Mutational analysis of a nanobody designed against an archaeal DUF3227 protein

The target was a DUF3227 domain-containing protein from Archaea: MRDEPTGVFDQALVDSVSAALDALGPTVKESIFLLLQRRNSISPDQIPKLVGEFVKALQDVLGPTARVVEKLIIAGLIARKQVPANIAQGRSLLEVVGAVRMSQISQS

The starting nanobody, numbered sequentially along its chain, was: QVQLVESGGGVVQPGRSLRLSCAASGFTLSKQVTGWYRQAPGKQRELVARILPSDGDTNYADSVKGRFTISRDNSKNTMYLQMNSLKPEDTAVYYCAAVVEDPDGDLYLHWGQGTQVTVSS

A model of the two together, with the target as the first chain:
Amino acid sequence: MRDEPTGVFDQALVDSVSAALDALGPTVKESIFLLLQRRNSISPDQIPKLVGEFVKALQDVLGPTARVVEKLIIAGLIARKQVPANIAQGRSLLEVVGAVRMSQISQS
Amino acid sequence: QVQLVESGGGVVQPGRSLRLSCAASGFTLSKQVTGWYRQAPGKQRELVARILPSDGDTNYADSVKGRFTISRDNSKNTMYLQMNSLKPEDTAVYYCAAVVEDPDGDLYLHWGQGTQVTVSS
Repeated sequence: MRDEPTGVFDQALVDSVSAALDALGPTVKESIFLLLQRRNSISPDQIPKLVGEFVKALQDVLGPTARVVEKLIIAGLIARKQVPANIAQGRSLLEVVGAVRMSQISQS
Repeated sequence: QVQLVESGGGVVQPGRSLRLSCAASGFTLSKQVTGWYRQAPGKQRELVARILPSDGDTNYADSVKGRFTISRDNSKNTMYLQMNSLKPEDTAVYYCAAVVEDPDGDLYLHWGQGTQVTVSS
């Protein structure tokens, strides 16, 4: 059962995605979010519920540059104290998010 | 389809050892974040140990560190929990779990059915 309270991590993930895309340029962020909405029906607030689809869409749109964006997202999560730096090193965004999700389930 | 099947539980005396096994099918265990949880009667389910797919990094709950070892055998698509120096407080149902992706792209935890471990004199 997923009753709450993944809201803090989920919001941090959304904020970190936004910041990562801003680092490429504000025009890039706007273009990427529009393409995600148009091609994949992914709005920014849905990203935590569609992480796998988001990563795939990002790779489709940006090619190898998607990996740079993933690294920036992970750095943002570390900066927001949502992910320990030691588990993030060299890992994909999906693995990092999966590790967090595994830890959060222990509340039940 | 995704399945996880635990085995190896039982009743043992304090100080003894057990090895739990978790056979996975429908996905490749070494490509997922996987781990072991336990739930004692009247308590919340807690993460005991987990292993990361990219480099095999492990982490343990403080209550089991130094006594339990998580491992996997990728040729058998099987994860293990070696439990040494068992104590009565280790009594619980033990579950293996994996983070899997559903068709919509969400990450969720898939559970096995559990195996009972009872440590009692």

All structures and effects on binding described here were computed, not measured.

The first trial combined R50L, S54K, E101N and D104E, and was predicted to destabilize the complex greatly. Binder R50 had rested against target M102, while binder S54 had hydrogen bonded to target R91 and E95. Lysine may have disrupted those bonds and repelled the target arginine, but the variant could not be placed reliably, and the starting design remained the reference.

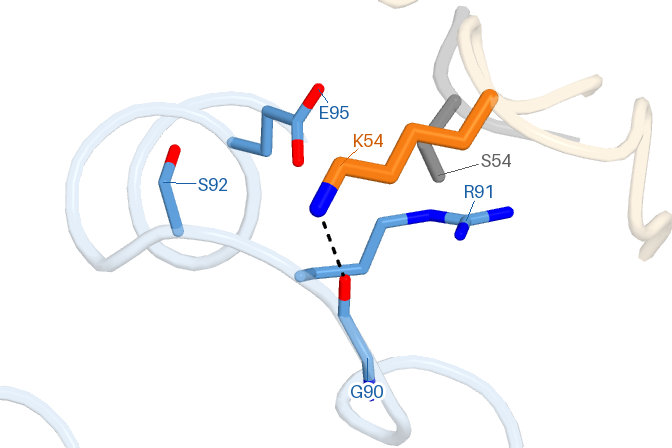
S54K is shown with target G90, R91, S92 and E95, with the old side chain gray, the new one orange and the target residues blue. Only one of the repeated predictions is pictured each time, with dashes for its possible hydrogen bonds; a bond that most other predictions lack is treated as absent in the text.

With E101K, D104N, G105L and D106N, all in CDR3, computed binding went up, and this variant became the reference. Binder D106 had formed a salt bridge with target R101, whereas N106 hydrogen bonded to the target backbone at V51, G52 and E53 and to the E53 side chain. Binder L105 traded the glycine's backbone hydrogen bonds for packing against target G52 and K56, and binder N104 gained a backbone hydrogen bond to target E53. Removing three acidic side chains plausibly eased the loop's approach to that glutamate, although no mutation was tested alone.

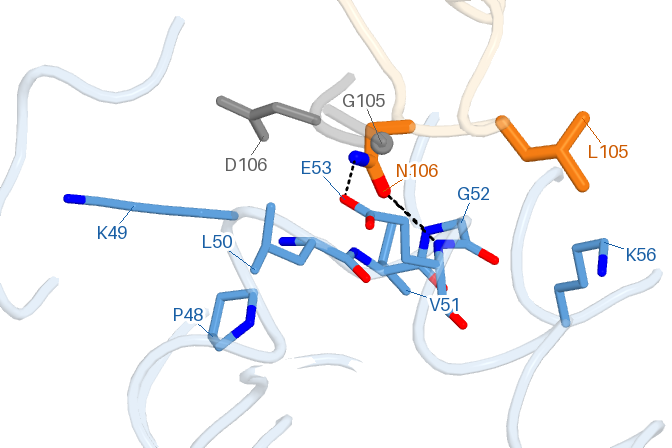
D106N and G105L are shown with target P48 through E53 and K56.

The next trial, V33F with D55Y, gave a far lower predicted affinity. Binder V33 had fitted against target G98, A99 and M102, and binder D55 had formed a salt bridge with target R91. No dependable model emerged, but phenylalanine may have been too large for a site so near the helix, and tyrosine lacked the aspartate's charge.

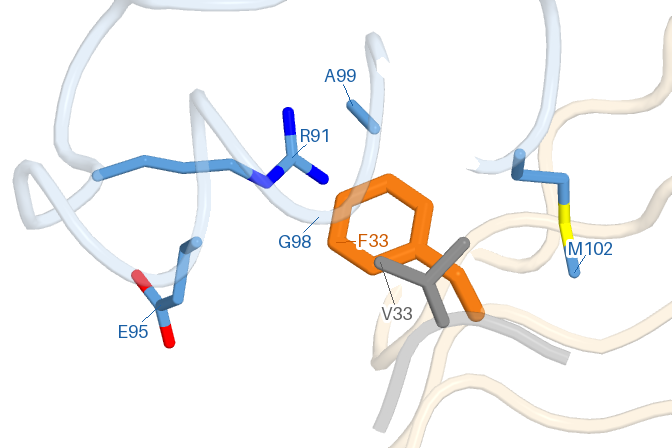
V33F is shown with target R91, E95, G98, A99 and M102.

The predicted effect of D57V, A98M, Y108L and L109Y was strongly negative. Of the original residues, only binder L109 had made substantial contact, with target I105, while binder D57 and A98 had grazed target I87 and M102, respectively. The variant's placement was uncertain, and these sparse contacts did not explain the loss.

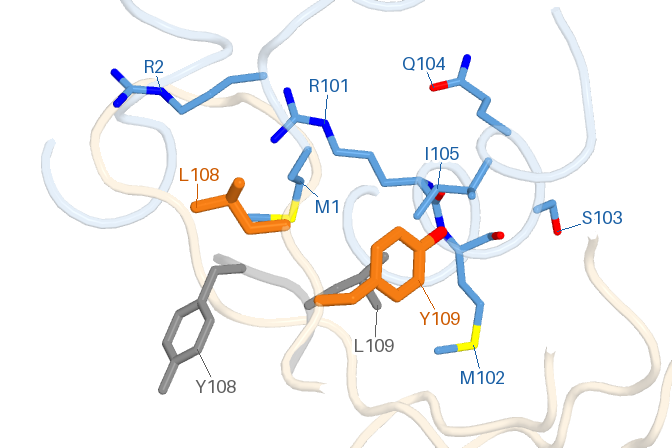
L109Y and Y108L are overlaid on the earlier design's pose, with target M1, R2 and R101 through I105.

A variant carrying P53E, D55Q, L107D and Y108I was predicted to bind far worse. Binder L107 had occupied a hydrophobic patch formed by target V51, L94 and V97, where burying an aspartate would probably be costly. Binder P53 and D55 had both engaged target R91, through a backbone hydrogen bond and a salt bridge. Either region could have been responsible, and the new contacts could not be established.

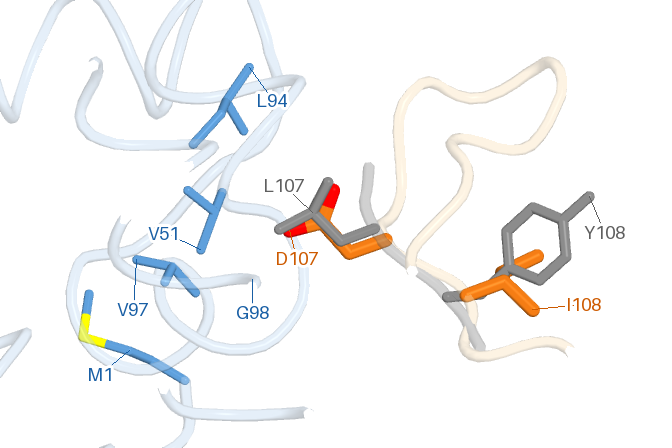
L107D and Y108I are shown with target M1, V51, L94, V97 and G98.

When D55S was paired with L105S, computed binding went down sharply. Serine could be expected to replace neither the salt bridge from binder D55 to target R91 nor the packing of binder L105 against target G52 and K56. The variant had no well-defined position on the target, and the two effects could not be separated.

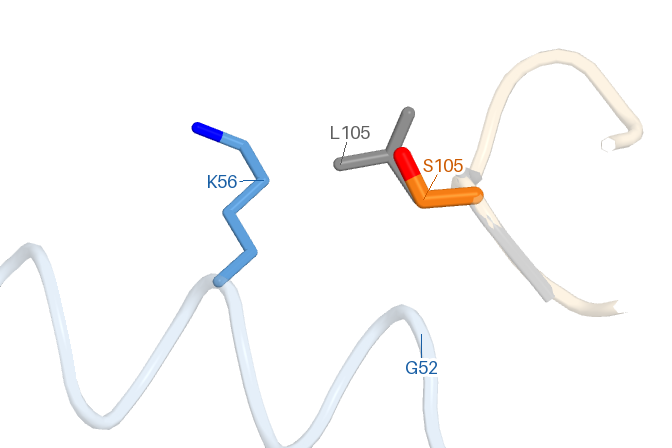
L105S is shown with target G52 and K56.

Together, Q32E and P103K were predicted to stabilize the complex, and both were carried into the reference. Neither binder position touched the target consistently before or after mutation, so the contacts offered no explanation. An indirect effect on loop conformation or charge distribution was possible.

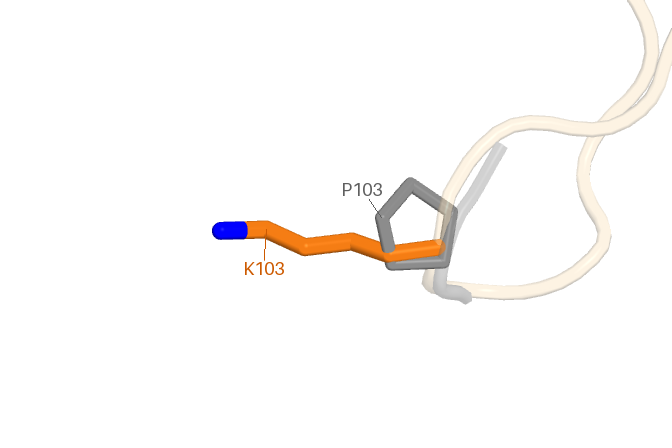
P103K is shown with no target residue close enough to be drawn.

Against this reference, L29F, T34M, D57G and L109F lowered the predicted affinity. Binder F109 lay against target M102 and I105, where leucine had only brushed M102, and the other mutated positions had little or no contact. Elsewhere, binder L47 and R50 gained contacts with target S103, while binder P53 lost its packing against target E95. Added contacts thus did not guarantee a better design.

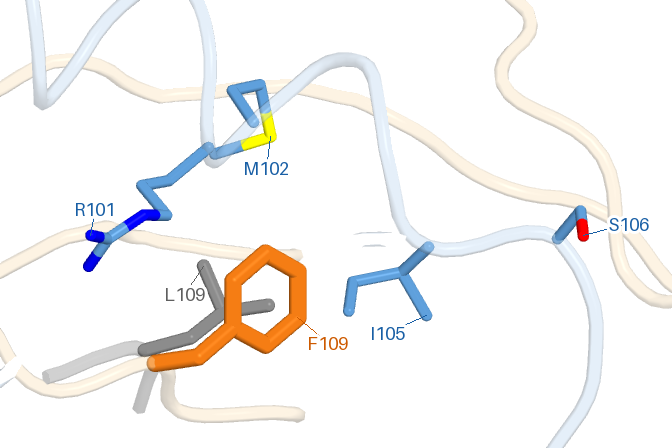
L109F is shown with target R101, M102, I105 and S106.

The single mutation P53G was predicted to destabilize the complex severely. The proline had packed against target E95 and hydrogen bonded through its backbone to target R91. Glycine kept neither interaction, and a new hydrogen bond from binder R50 to target S103 did not compensate. The rigid ring probably both supplied a packing surface and held CDR2 in a suitable shape.

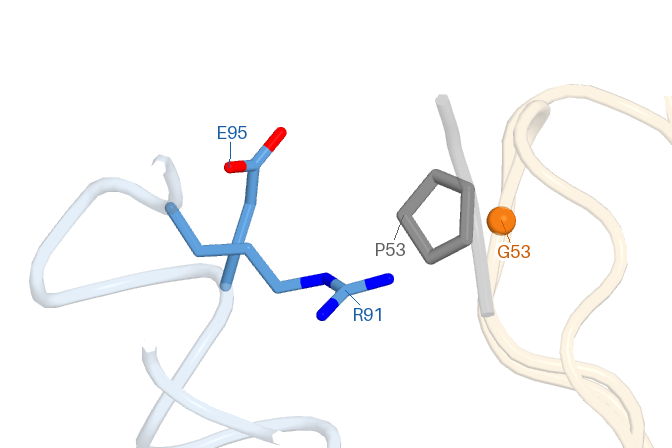
P53G is shown with target R91 and E95.

L105Y left computed binding essentially unchanged, and the reference kept its leucine. Tyrosine preserved the contact with target G52 and also reached target L94. The position appeared to have room for an aromatic ring without benefiting from one.

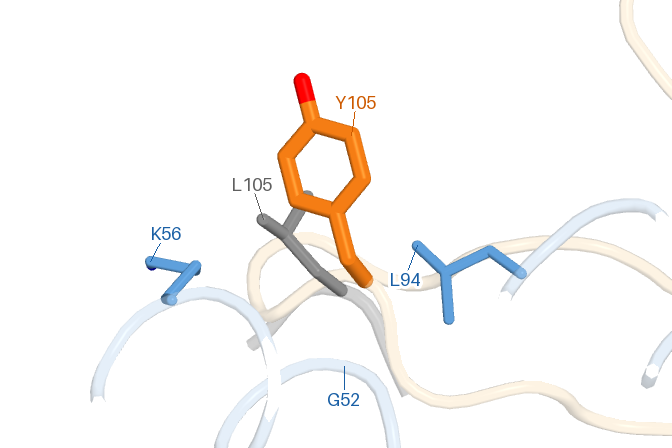
L105Y is shown with target G52, K56 and L94.

Combining V33F with L107K had a large negative predicted effect. Binder V33 had sat against target G98, A99 and M102, and binder L107 against target V51 and V97. The variant could not be modelled with confidence, but crowding at the first site and a charge at the second, nonpolar site were both plausible causes.

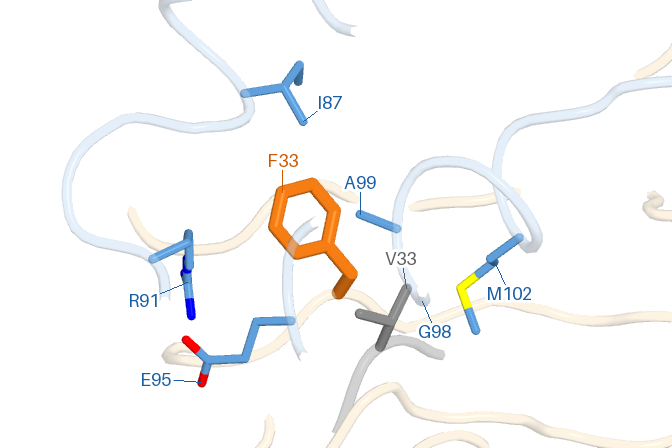
V33F is shown with target I87, R91, E95, G98, A99 and M102.

With G35L alone, the nanobody was predicted to bind far worse. Binder G35 had made only glancing contact with target M102, and no reliable complex was obtained with leucine. The absence of a side chain may have left necessary room for the methionine or for neighboring binder residues.

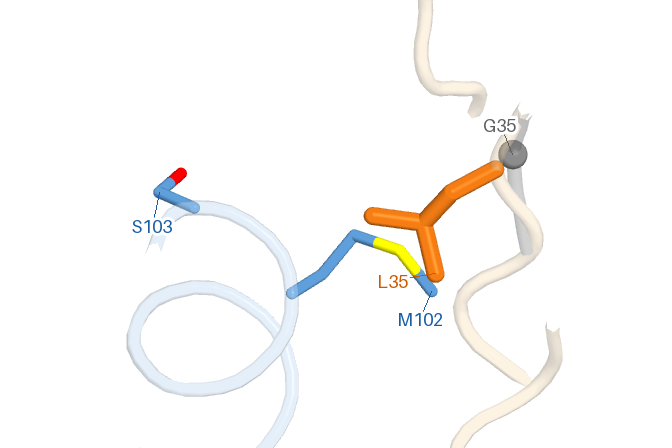
G35L is overlaid on the earlier design's pose, with target M102 and S103.

Predicted affinity was much lower after L52N, S54D, D55G and V99N. Binder L52 had contacted target I87, R91 and A99, and binder V99 had covered target G98 and M102, so the asparagines put polar groups at two packing positions. Glycine also removed the carboxylate that had paired with target R91. Any of these changes could have contributed, as the resulting arrangement was unresolved.

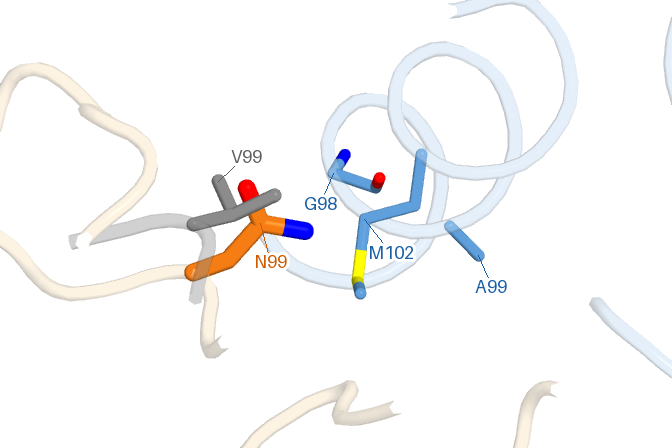
V99N is shown with target G98, A99 and M102.

The mutation L52I made computed binding go down. Isoleucine retained target R91 and A99 but exchanged target I87 for E95, and binder R50 lost its packing against target M102. Because the two side chains are isomers, the result suggested that shape mattered here, with branching next to the backbone being less suitable.

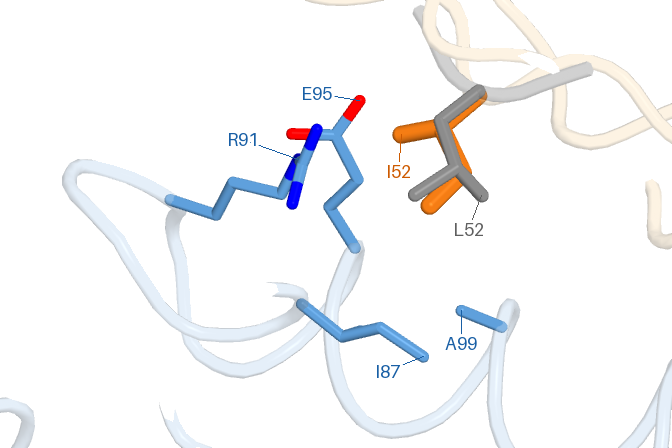
L52I is shown with target I87, R91, E95 and A99.

R50K together with L52I was predicted to destabilize the complex greatly. Binder K50 still lay against target M102 and added hydrogen bonds to target S103 and the A99 backbone, while binder I52 kept the leucine's partners. These contacts did not account for the decline, but its size relative to L52I alone suggested a preference for arginine at binder position 50.

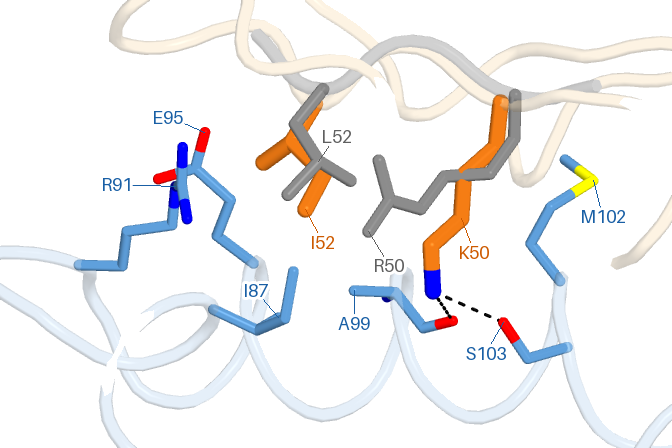
L52I and R50K are shown with target I87, R91, E95, A99, M102 and S103.

Tested by itself, L109F gave a higher predicted affinity and was retained. Phenylalanine packed against target M102, which leucine had scarcely reached, consistent with the favorable association of aromatic rings with methionine. The earlier decline with L29F, T34M, D57G and L109F therefore probably arose from one or more of the accompanying mutations.

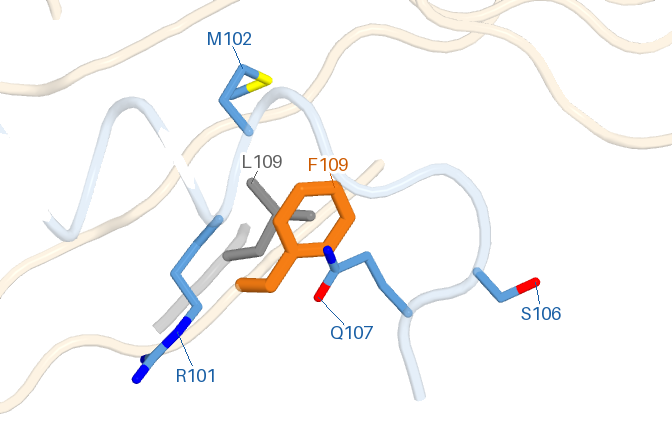
L109F is shown with target R101, M102, S106 and Q107.

This variant was the best overall. It carried Q32E, E101K, P103K, D104N, G105L, D106N and L109F, had a confidently modelled interface, and was predicted to bind far better than the starting nanobody.

Its sequence was: QVQLVESGGGVVQPGRSLRLSCAASGFTLSKEVTGWYRQAPGKQRELVARILPSDGDTNYADSVKGRFTISRDNSKNTMYLQMNSLKPEDTAVYYCAAVVKDKNLNLYFHWGQGTQVTVSS

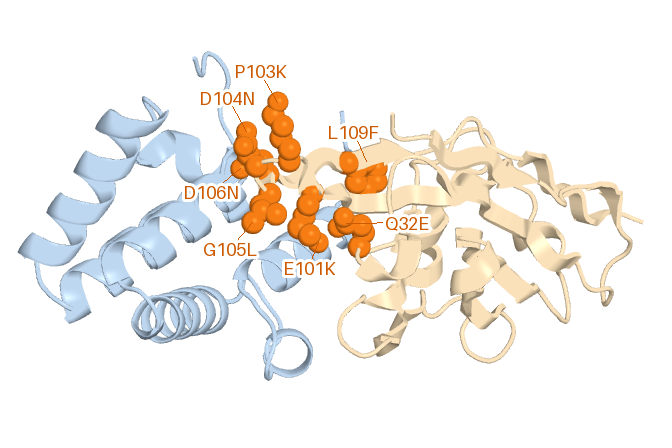
The final complex is shown with the target pale blue, the binder pale orange and the side chains that differ from the start as orange spheres.

Overall, the predictions favored a binder that surrounded target M102 and the adjoining helix surface with closely fitting side chains. Binder V33, Y37, L47, R50, A97, V99 and F109 filled this role, with compact residues at 33 and 99, a phenyl ring at 109 and glycine nearby at 35. At target R91 and E95, they favored a CDR2 with leucine at 52, proline at 53, a small hydrogen-bonding residue at 54 and an acid at 55. In CDR3, they favored neutral amides at 104 and 106 facing target V51 through E53, leucine or tyrosine at 105, and a hydrophobic residue at 107 against target V51 and V97. Only the preferences at binder positions 35, 52, 53, 105 and 109 were tested by single mutations.

The clearest binder changes to avoid were bulk at 35, glycine at 53 and isoleucine at 52. Combined mutations argued more tentatively against an aromatic residue at 33, replacement of R50, loss of the acid at 55 and a charge of either sign at 107.